# Shaping a nanobody against a Corynebacterium DUF4259 protein

A surface that mixes exposed hydrocarbon with acidic side chains poses a chemical problem: a binder must cover the nonpolar parts without stripping water from charges it cannot pair. This site on a DUF4259 domain-containing protein from Corynebacterium was such a surface, with helical leucines and alanine lying among aspartates, glutamates and polar loops.

Target sequence: MRSHPVHFPCLICTFMGTWDVGPFDNHAACEVLAAIRDGSFDLDTFKKSCVDSPIDVDDAGVIIALGALATTPENRLPAGISADDVKVLRTPQTRAWLRKKINTAMEPNSSLIYALWETTGELELWLRRTRAALP

Starting nanobody (VHH): EVQLVESGGGLVQPGGSLTLSCAASGFTISNHVLAWYRQAPGKKRELVAFISVTGTTNYMDSVKGRFTISRDNAKNSVYLQMNSLRAEDTAVYYCAAFSPRPRPQSWGQGTLVTVSS

In silico complex, binder last:
């Protein structure tokens, strides 16, 4: 069970892929959180690398995690992530970009991650949790 | 042992066609989303096409109308028919299979496609 532990090890995320339907319950999310924590994440570089469609599963994982960070109250941010770290995610321009990408990821034909959740029978739960991450 | 093995790559003239095949062993693909990726030298690996368990497909814009992904669950295989090839399609092509939870990705070792005069 993935939860909200402040000390959850990144090694598990790297080897496990995806373990639950939440915005942070996959290795791509853990990797972007780690990159934010150590200062190596560059939003503009990531945005330039994202194609409009089809969205790759790792890109969708990052996009949804960023959306969740943009909507998370300061006192509930993941361990090691400060309000300053997420400030760029909360600008009107970035919020609009994230909303567009997250909505595309939730369209039936536009992303691998949608197709994957269809196979598990958890699509509706994933959609509900992902809509909650819309900034 | 879980394996994906690509084949069908080679040298082809611009405008030509190739069919890539990917055979899976050690698991059945019937409950997997399947994809083809490609990576050209010095470039990021990019998602070319995917096909869902129910047969829904999508393609990157630059290959739409030229490439067709298909699956044959009885042969445990996924295919990429590539038509009207261009120099920009030159890359190593990889197949990938995505299972439900837990979800380690399975990748093949790749097959080189070179489109050159």
């Amino acid at each position: 069970m993935r939860s909200h532990p402040v000390h959850f090890p990144c090694l598990i995320c790297t080897f496990m892929g995806t373990w639950d339907v939440g915005p942070f319950d996959n290795h791509a999310a853990c990797e972007v959180l780690a990159a934010i924590r150590d200062g190596s994440f560059d939003l503009d570089t990531f945005k330039k690398s994202c194609v409009d469609s089809p969205i790759d599963v790792d890109d969708a994982g990052v996009i949804i995690a960023l959306g969740a960070l943009a909507t998370t109250p300061e006192n509930r941010l993941p361990a090691g992530i400060s309000a300053d770290d997420v400030k760029v995610l909360r600008t009107p321009q970035t919020r609009a970009w994230l909303r567009k990408k997250i909505n595309t990821a939730m369209e039936p034909n536009s992303s691998l991650i949608y197709a994957l959740w269809e196979t598990t029978g958890e699509l509706e739960l994933w959609l509900r949790r992902t809509r909650a991450a819309l900034p | 042992e879980v394996q994906l093995v690509e084949s069908g790559g080679g040298l082809v003239q611009p405008g030509g066609s190739l069919t890539l095949s990917c055979a899976a062993s050690g698991f059945t693909i019937s409950n997997h989303v399947l994809a083809w990726y490609r990576q050209a030298p010095g470039k990021k690996r990019e998602l070319v096409a995917f096909i869902s368990v129910t047969g829904t497909t999508n393609y990157m814009d630059s290959v739409k109308g030229r490439f067709t992904i298909s699956r044959d669950n009885a042969k445990n295989s996924v295919y990429l028919q590539m038509n009207s090839l261009r120099a920009e399609d030159t890359a190593v092509y990889y197949c990938a299979a995505f299972s439900p939870r837990p979800r380690p990705q399975s990748w093949g070792q790749g097959t080189l496609v070179t489109v050159s005069s």

All structures and binding outcomes described here came from computation, not measurement. Residues are numbered sequentially along each chain, not by an antibody scheme.

In the starting model, the binder's V33, L47, F50 and F98 gathered around target L112. Binder Y37 hydrogen-bonded to target D56, while binder K44 and R101 formed salt bridges with target D59 and E122, respectively. A script chose the replacements, and each mutant was built from and compared with the incumbent, the best design up to that point.

## 1. F50Q, N58R, F98W and P102L

With F50Q and N58R in CDR2 and F98W and P102L in CDR3, the modelled interface deteriorated sharply. Originally, F50 had packed on target P54, S111 and L112, N58 had hydrogen-bonded to S53 and the N109 backbone, F98 had covered V57 and L112, and P102 had grazed T18. The mutant could not be placed reliably on the target, so its contacts were unknown, and no single replacement could be blamed. The starting design remained the incumbent.

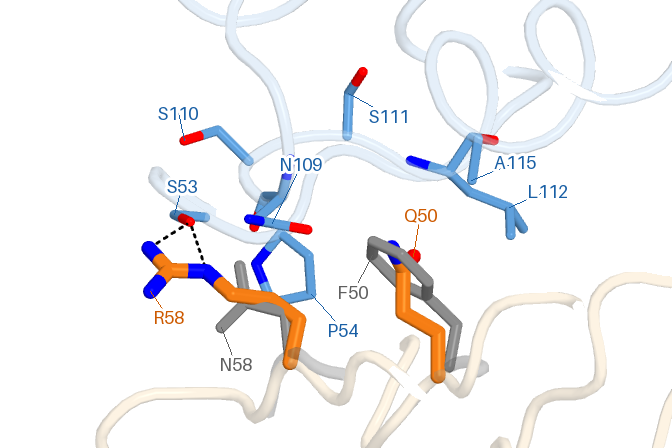
Binder replacements N58R and F50Q near target S53, P54, N109 and L112, with old side chains in gray, new ones in orange and target residues in blue. Throughout, dashed lines are the polar contacts of just the one model drawn; the text follows the consensus of the predictions, so the two can differ.

## 2. N31L

N31L, in CDR1, left predicted affinity about the same. Neither asparagine nor leucine kept a steady contact with the target, so the added hydrocarbon presumably had nothing to bury itself against. The replacement was not kept.

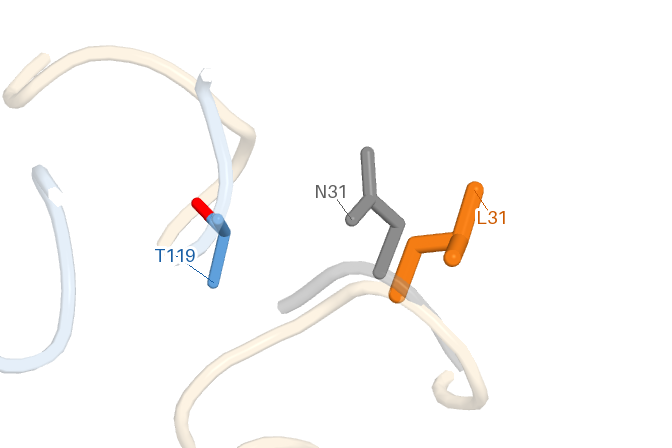
Binder replacement N31L, shown with target T119.

## 3. F50I

The calculation strongly disfavored F50I, and the incumbent stayed. Phenylalanine had lain against target P54, S111 and L112, whereas the isoleucine mutant found no dependable binding position. A shorter side chain, branched close to the backbone, probably could not reproduce the ring's broad face.

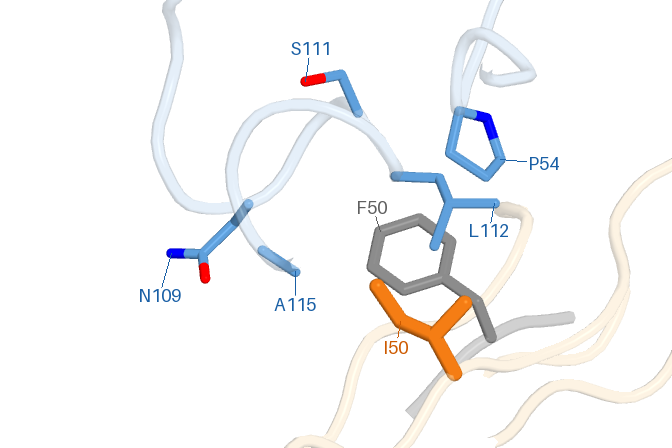
Binder replacement F50I beside target P54, S111, L112 and A115.

## 4. V53N

After V53N in CDR2, the modelled interaction was essentially unchanged. Asparagine rested on target T119 as valine had, suggesting that this contact did not require a nonpolar side chain. Binder V33 and F98 also picked up target L116, without evident benefit, and valine was retained.

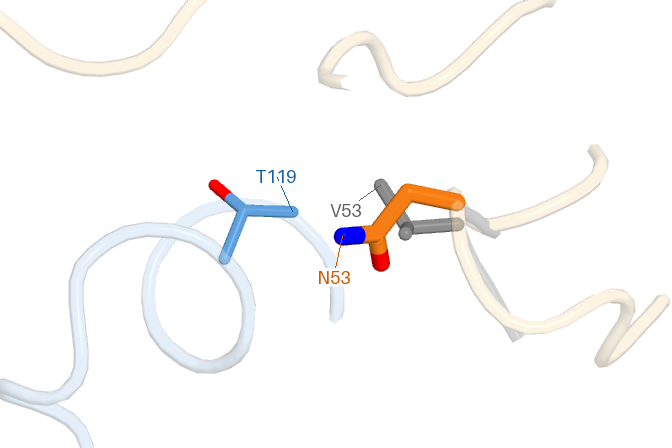
Binder replacement V53N next to target T119.

## 5. R101L

R101L, in CDR3, was neither favored nor disfavored by the calculation. The salt bridge to target E122 gave way to packing on T18, L116, W117 and T120. Elsewhere, binder V33 reached target L116, and F50 and N58 reached target S110, while V53 lost T119. New nonpolar burial may have roughly repaid the lost charge pair. Arginine stayed.

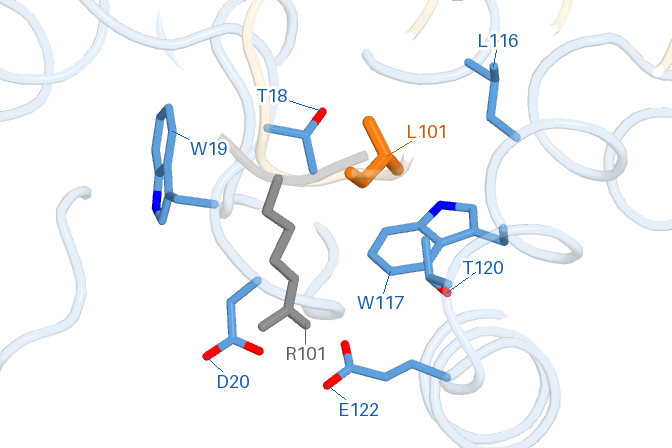
Binder replacement R101L among target T18, L116, W117, T120 and E122.

## 6. V53H

Predicted affinity held steady with V53H. Histidine preserved the packing on target T119 and extended it to E118, but the extra reach earned it no place in the incumbent. Together with V53N, this suggested a position tolerant of different sizes and polarities.

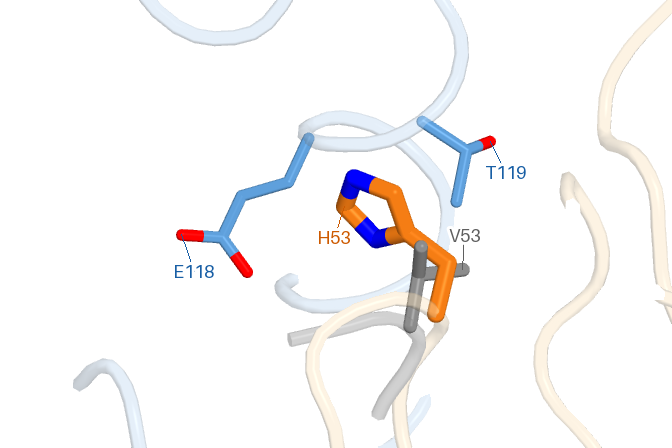
Binder replacement V53H beside target E118 and T119.

## 7. S99W

S99W, in CDR3, made no appreciable difference to the modelled interaction. Like serine, tryptophan only brushed target L116, so its large ring apparently added little buried surface. Binder V33 and F98 again gained packing on L116, and the mutant was set aside.

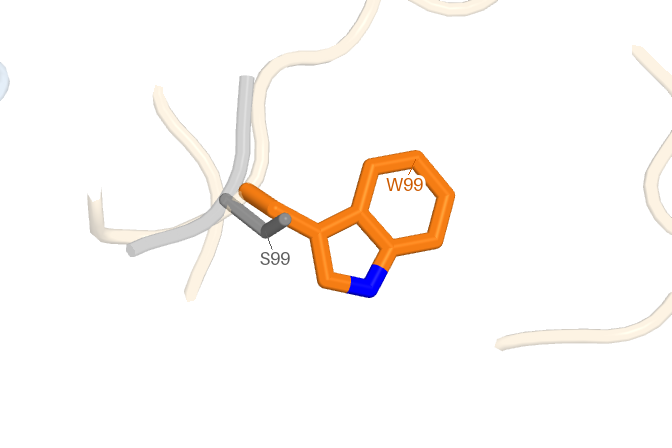
Binder replacement S99W, with no target residue near enough to be drawn.

## 8. T56R

With T56R in CDR2, predicted affinity stayed about level. Threonine had scarcely met target N109, whereas arginine hydrogen-bonded to N109 and the P108 backbone and formed a salt bridge with E118. Such bonds replace existing bonds to water and restrain a flexible side chain, costs that may have cancelled the gain. The incumbent kept threonine.

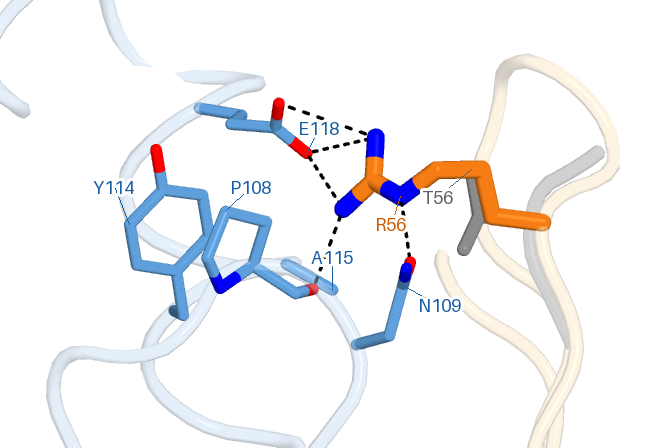
Binder replacement T56R near target P108, N109 and E118.

## 9. R101W

The calculation showed no real preference between R101W and the incumbent, which therefore stood. Tryptophan exchanged the salt bridge to target E122 for packing on T18, L116 and W117, while binder V33 and F98 also reached L116. As with leucine, nonpolar contact seemed an even trade for the charge pair.

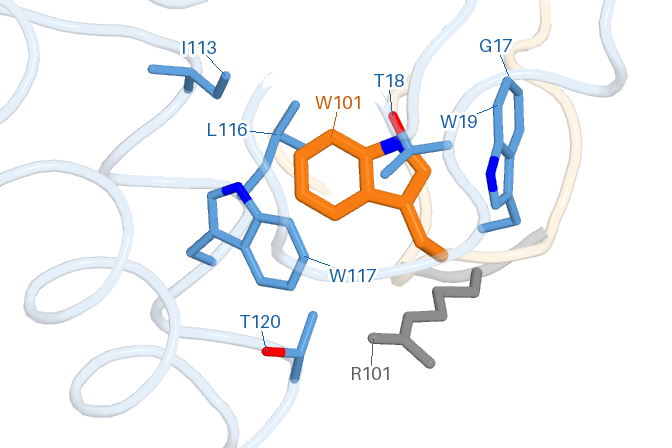
Binder replacement R101W among target T18, L116 and W117.

## 10. N58W

N58W made the modelled interaction weaker and was discarded. Tryptophan packed on target S53, P54 and S110 but lacked asparagine's hydrogen bonds to S53 and the N109 backbone. Binder Y37 also lost target D56, and F50 lost target P54. The bulky ring may have displaced this side of the interface, at a cost that new contacts with target L116 and T18 did not cover.

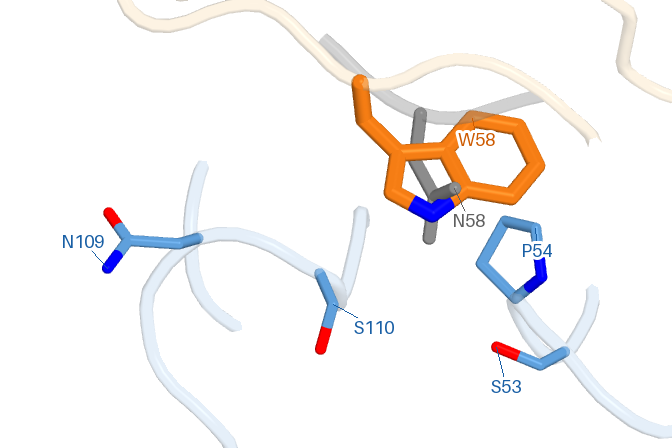
Binder replacement N58W beside target S53, P54, N109 and S110.

## 11. F50L

Predicted affinity was far lower with F50L, so phenylalanine remained. Its packing on target P54, S111 and L112 gave way to a model with no trustworthy binding arrangement. Leucine and isoleucine branch differently yet fared alike, which suggested that hydrophobicity alone was insufficient and that the ring's size or flatness mattered.

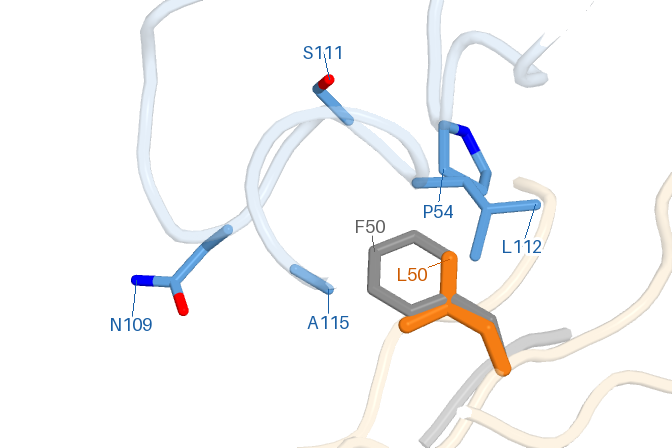
Binder replacement F50L near target P54, S111, L112 and A115.

## 12. R103G

With R103G in CDR3, the modelled interface improved, and this mutant became the incumbent. Arginine had only skimmed target M16, G17 and T18, and glycine likewise skimmed G17 and T18. The neighboring binder residue P102, however, gained a backbone-to-backbone hydrogen bond with T18. Removing a bulky side chain, or adding glycine's flexibility, may have let the loop settle closer. Binder V33 and F98 also gained target L116, although that had happened in neutral mutants too.

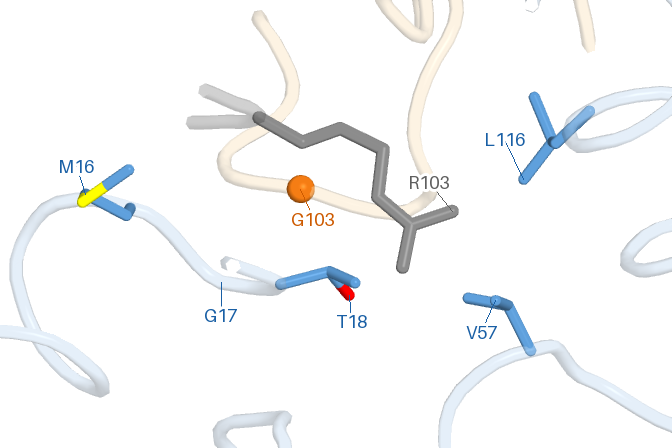
Binder replacement R103G beside target M16, G17 and T18.

## 13. V53I, Y59W, R101N and G103A

Combining V53I, Y59W, R101N and G103A lowered predicted affinity, and none was carried forward. In CDR2, I53 still packed on target T119, and position 59 remained in marginal contact. CDR3 changed more. In the incumbent, R101 had paired with target E122, packed on W117 and hydrogen-bonded to the W19 backbone, but asparagine held no lasting contact. A103 merely grazed target M16, and binder P102 lost its hydrogen bonds and packing with T18. Disengagement of CDR3 was a plausible cause, though the replacements' effects could not be separated.

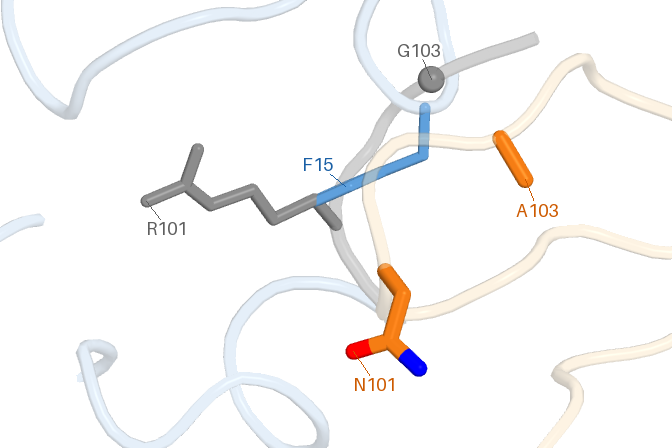
Binder replacements R101N and G103A with target F15, the old binder overlaid on the new pose.

## 14. N58S

The modelled interaction got stronger with N58S, which joined G103 in the incumbent. By this stage, N58 no longer made its original hydrogen bonds and only brushed target S53, N109 and S110. Serine restored a hydrogen bond to the N109 backbone. Given the result with tryptophan, a small polar side chain appeared to fit best against this target loop.

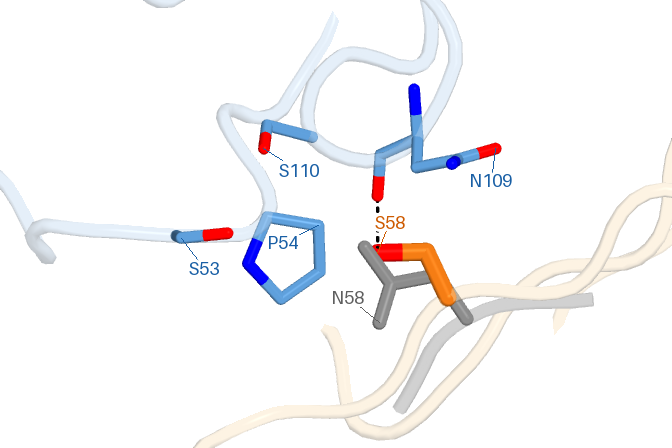
Binder replacement N58S near target S53, N109 and S110.

## 15. I29V, T54L, P102T and G103Y

The combination of I29V, T54L, P102T and G103Y was favored by the calculation, and all were carried forward. Position 29, in CDR1, had no steady target contact before or after. T54, in CDR2, had also lacked one, but leucine packed on target E118 and T119, presumably against their carbon atoms.

In CDR3, P102 had been hydrogen-bonding to target T18 and packing on T18, V57, I113, L116 and W117, whereas threonine only grazed M16. Meanwhile Y103, replacing a glycine that hardly met the target, covered G17, V57 and L116, and binder P100 gained packing on T120. Tyrosine seemed to take over part of proline's nonpolar patch, but no individual replacement could be credited.

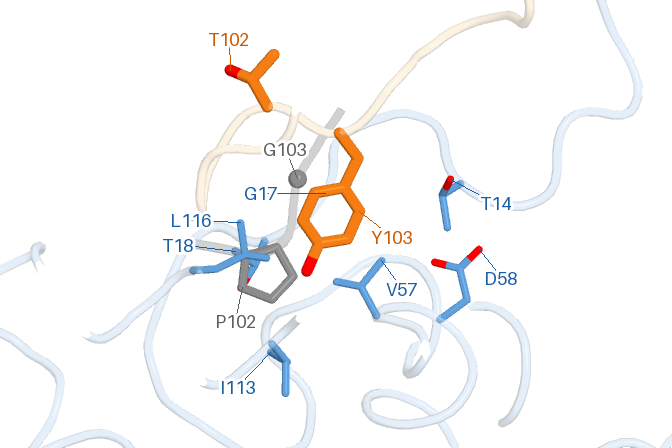
Binder replacements P102T and G103Y near target G17, T18, V57 and L116, the old binder overlaid on the new pose.

## 16. T56N

T56N left the modelled interaction about as strong as before and was not adopted. Threonine had come to pack on target N109, while asparagine made only glancing contact with N109 and E118. As with T56R, the contacts at this position changed with little consequence.

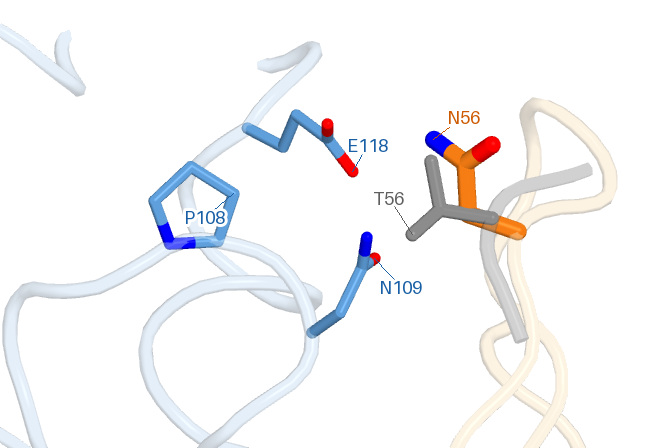
Binder replacement T56N beside target P108, N109 and E118.

## The best design and what the target favored

Mutant 15 was the best overall, carrying I29V, T54L, N58S, P102T and R103Y relative to the start. Its interface was modelled with confidence, and its predicted affinity was far higher than the starting design's.

Final sequence: EVQLVESGGGLVQPGGSLTLSCAASGFTVSNHVLAWYRQAPGKKRELVAFISVLGTTSYMDSVKGRFTISRDNAKNSVYLQMNSLRAEDTAVYYCAAFSPRTYPQSWGQGTLVTVSS

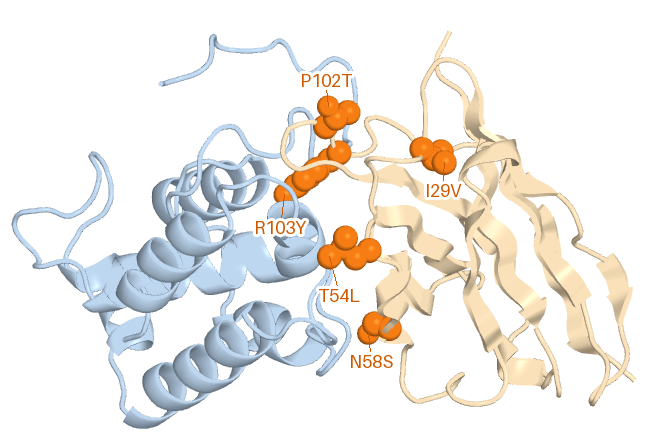
The whole final complex, with the target in pale blue, the binder in pale orange and side chains that differ from the start as orange spheres.

The predictions favored a nonpolar core of binder V33, L47, F50 and F98 around target L112, extending to P54, V57, A115 and L116. Within that core, only F50 was tested alone, and it appeared to need its aromatic ring. Around the core, binder Y37 hydrogen-bonded to target D56, and a small polar serine at 58 suited the N109 backbone. Binder position 101 accepted either arginine paired with target E122 or a sizable hydrophobic side chain against L116 and W117. Leucine at 54 and tyrosine at 103 added packing, though they were favored only as part of a group. Glycine had also outperformed arginine at 103 while proline occupied 102.

The replacements tried alone at binder positions 31, 53, 56 and 99 offered little. The predictions argued against aliphatic substitutes for F50, a bulky ring at 58 and, more tentatively, combinations that removed CDR3 contacts without supplying new ones.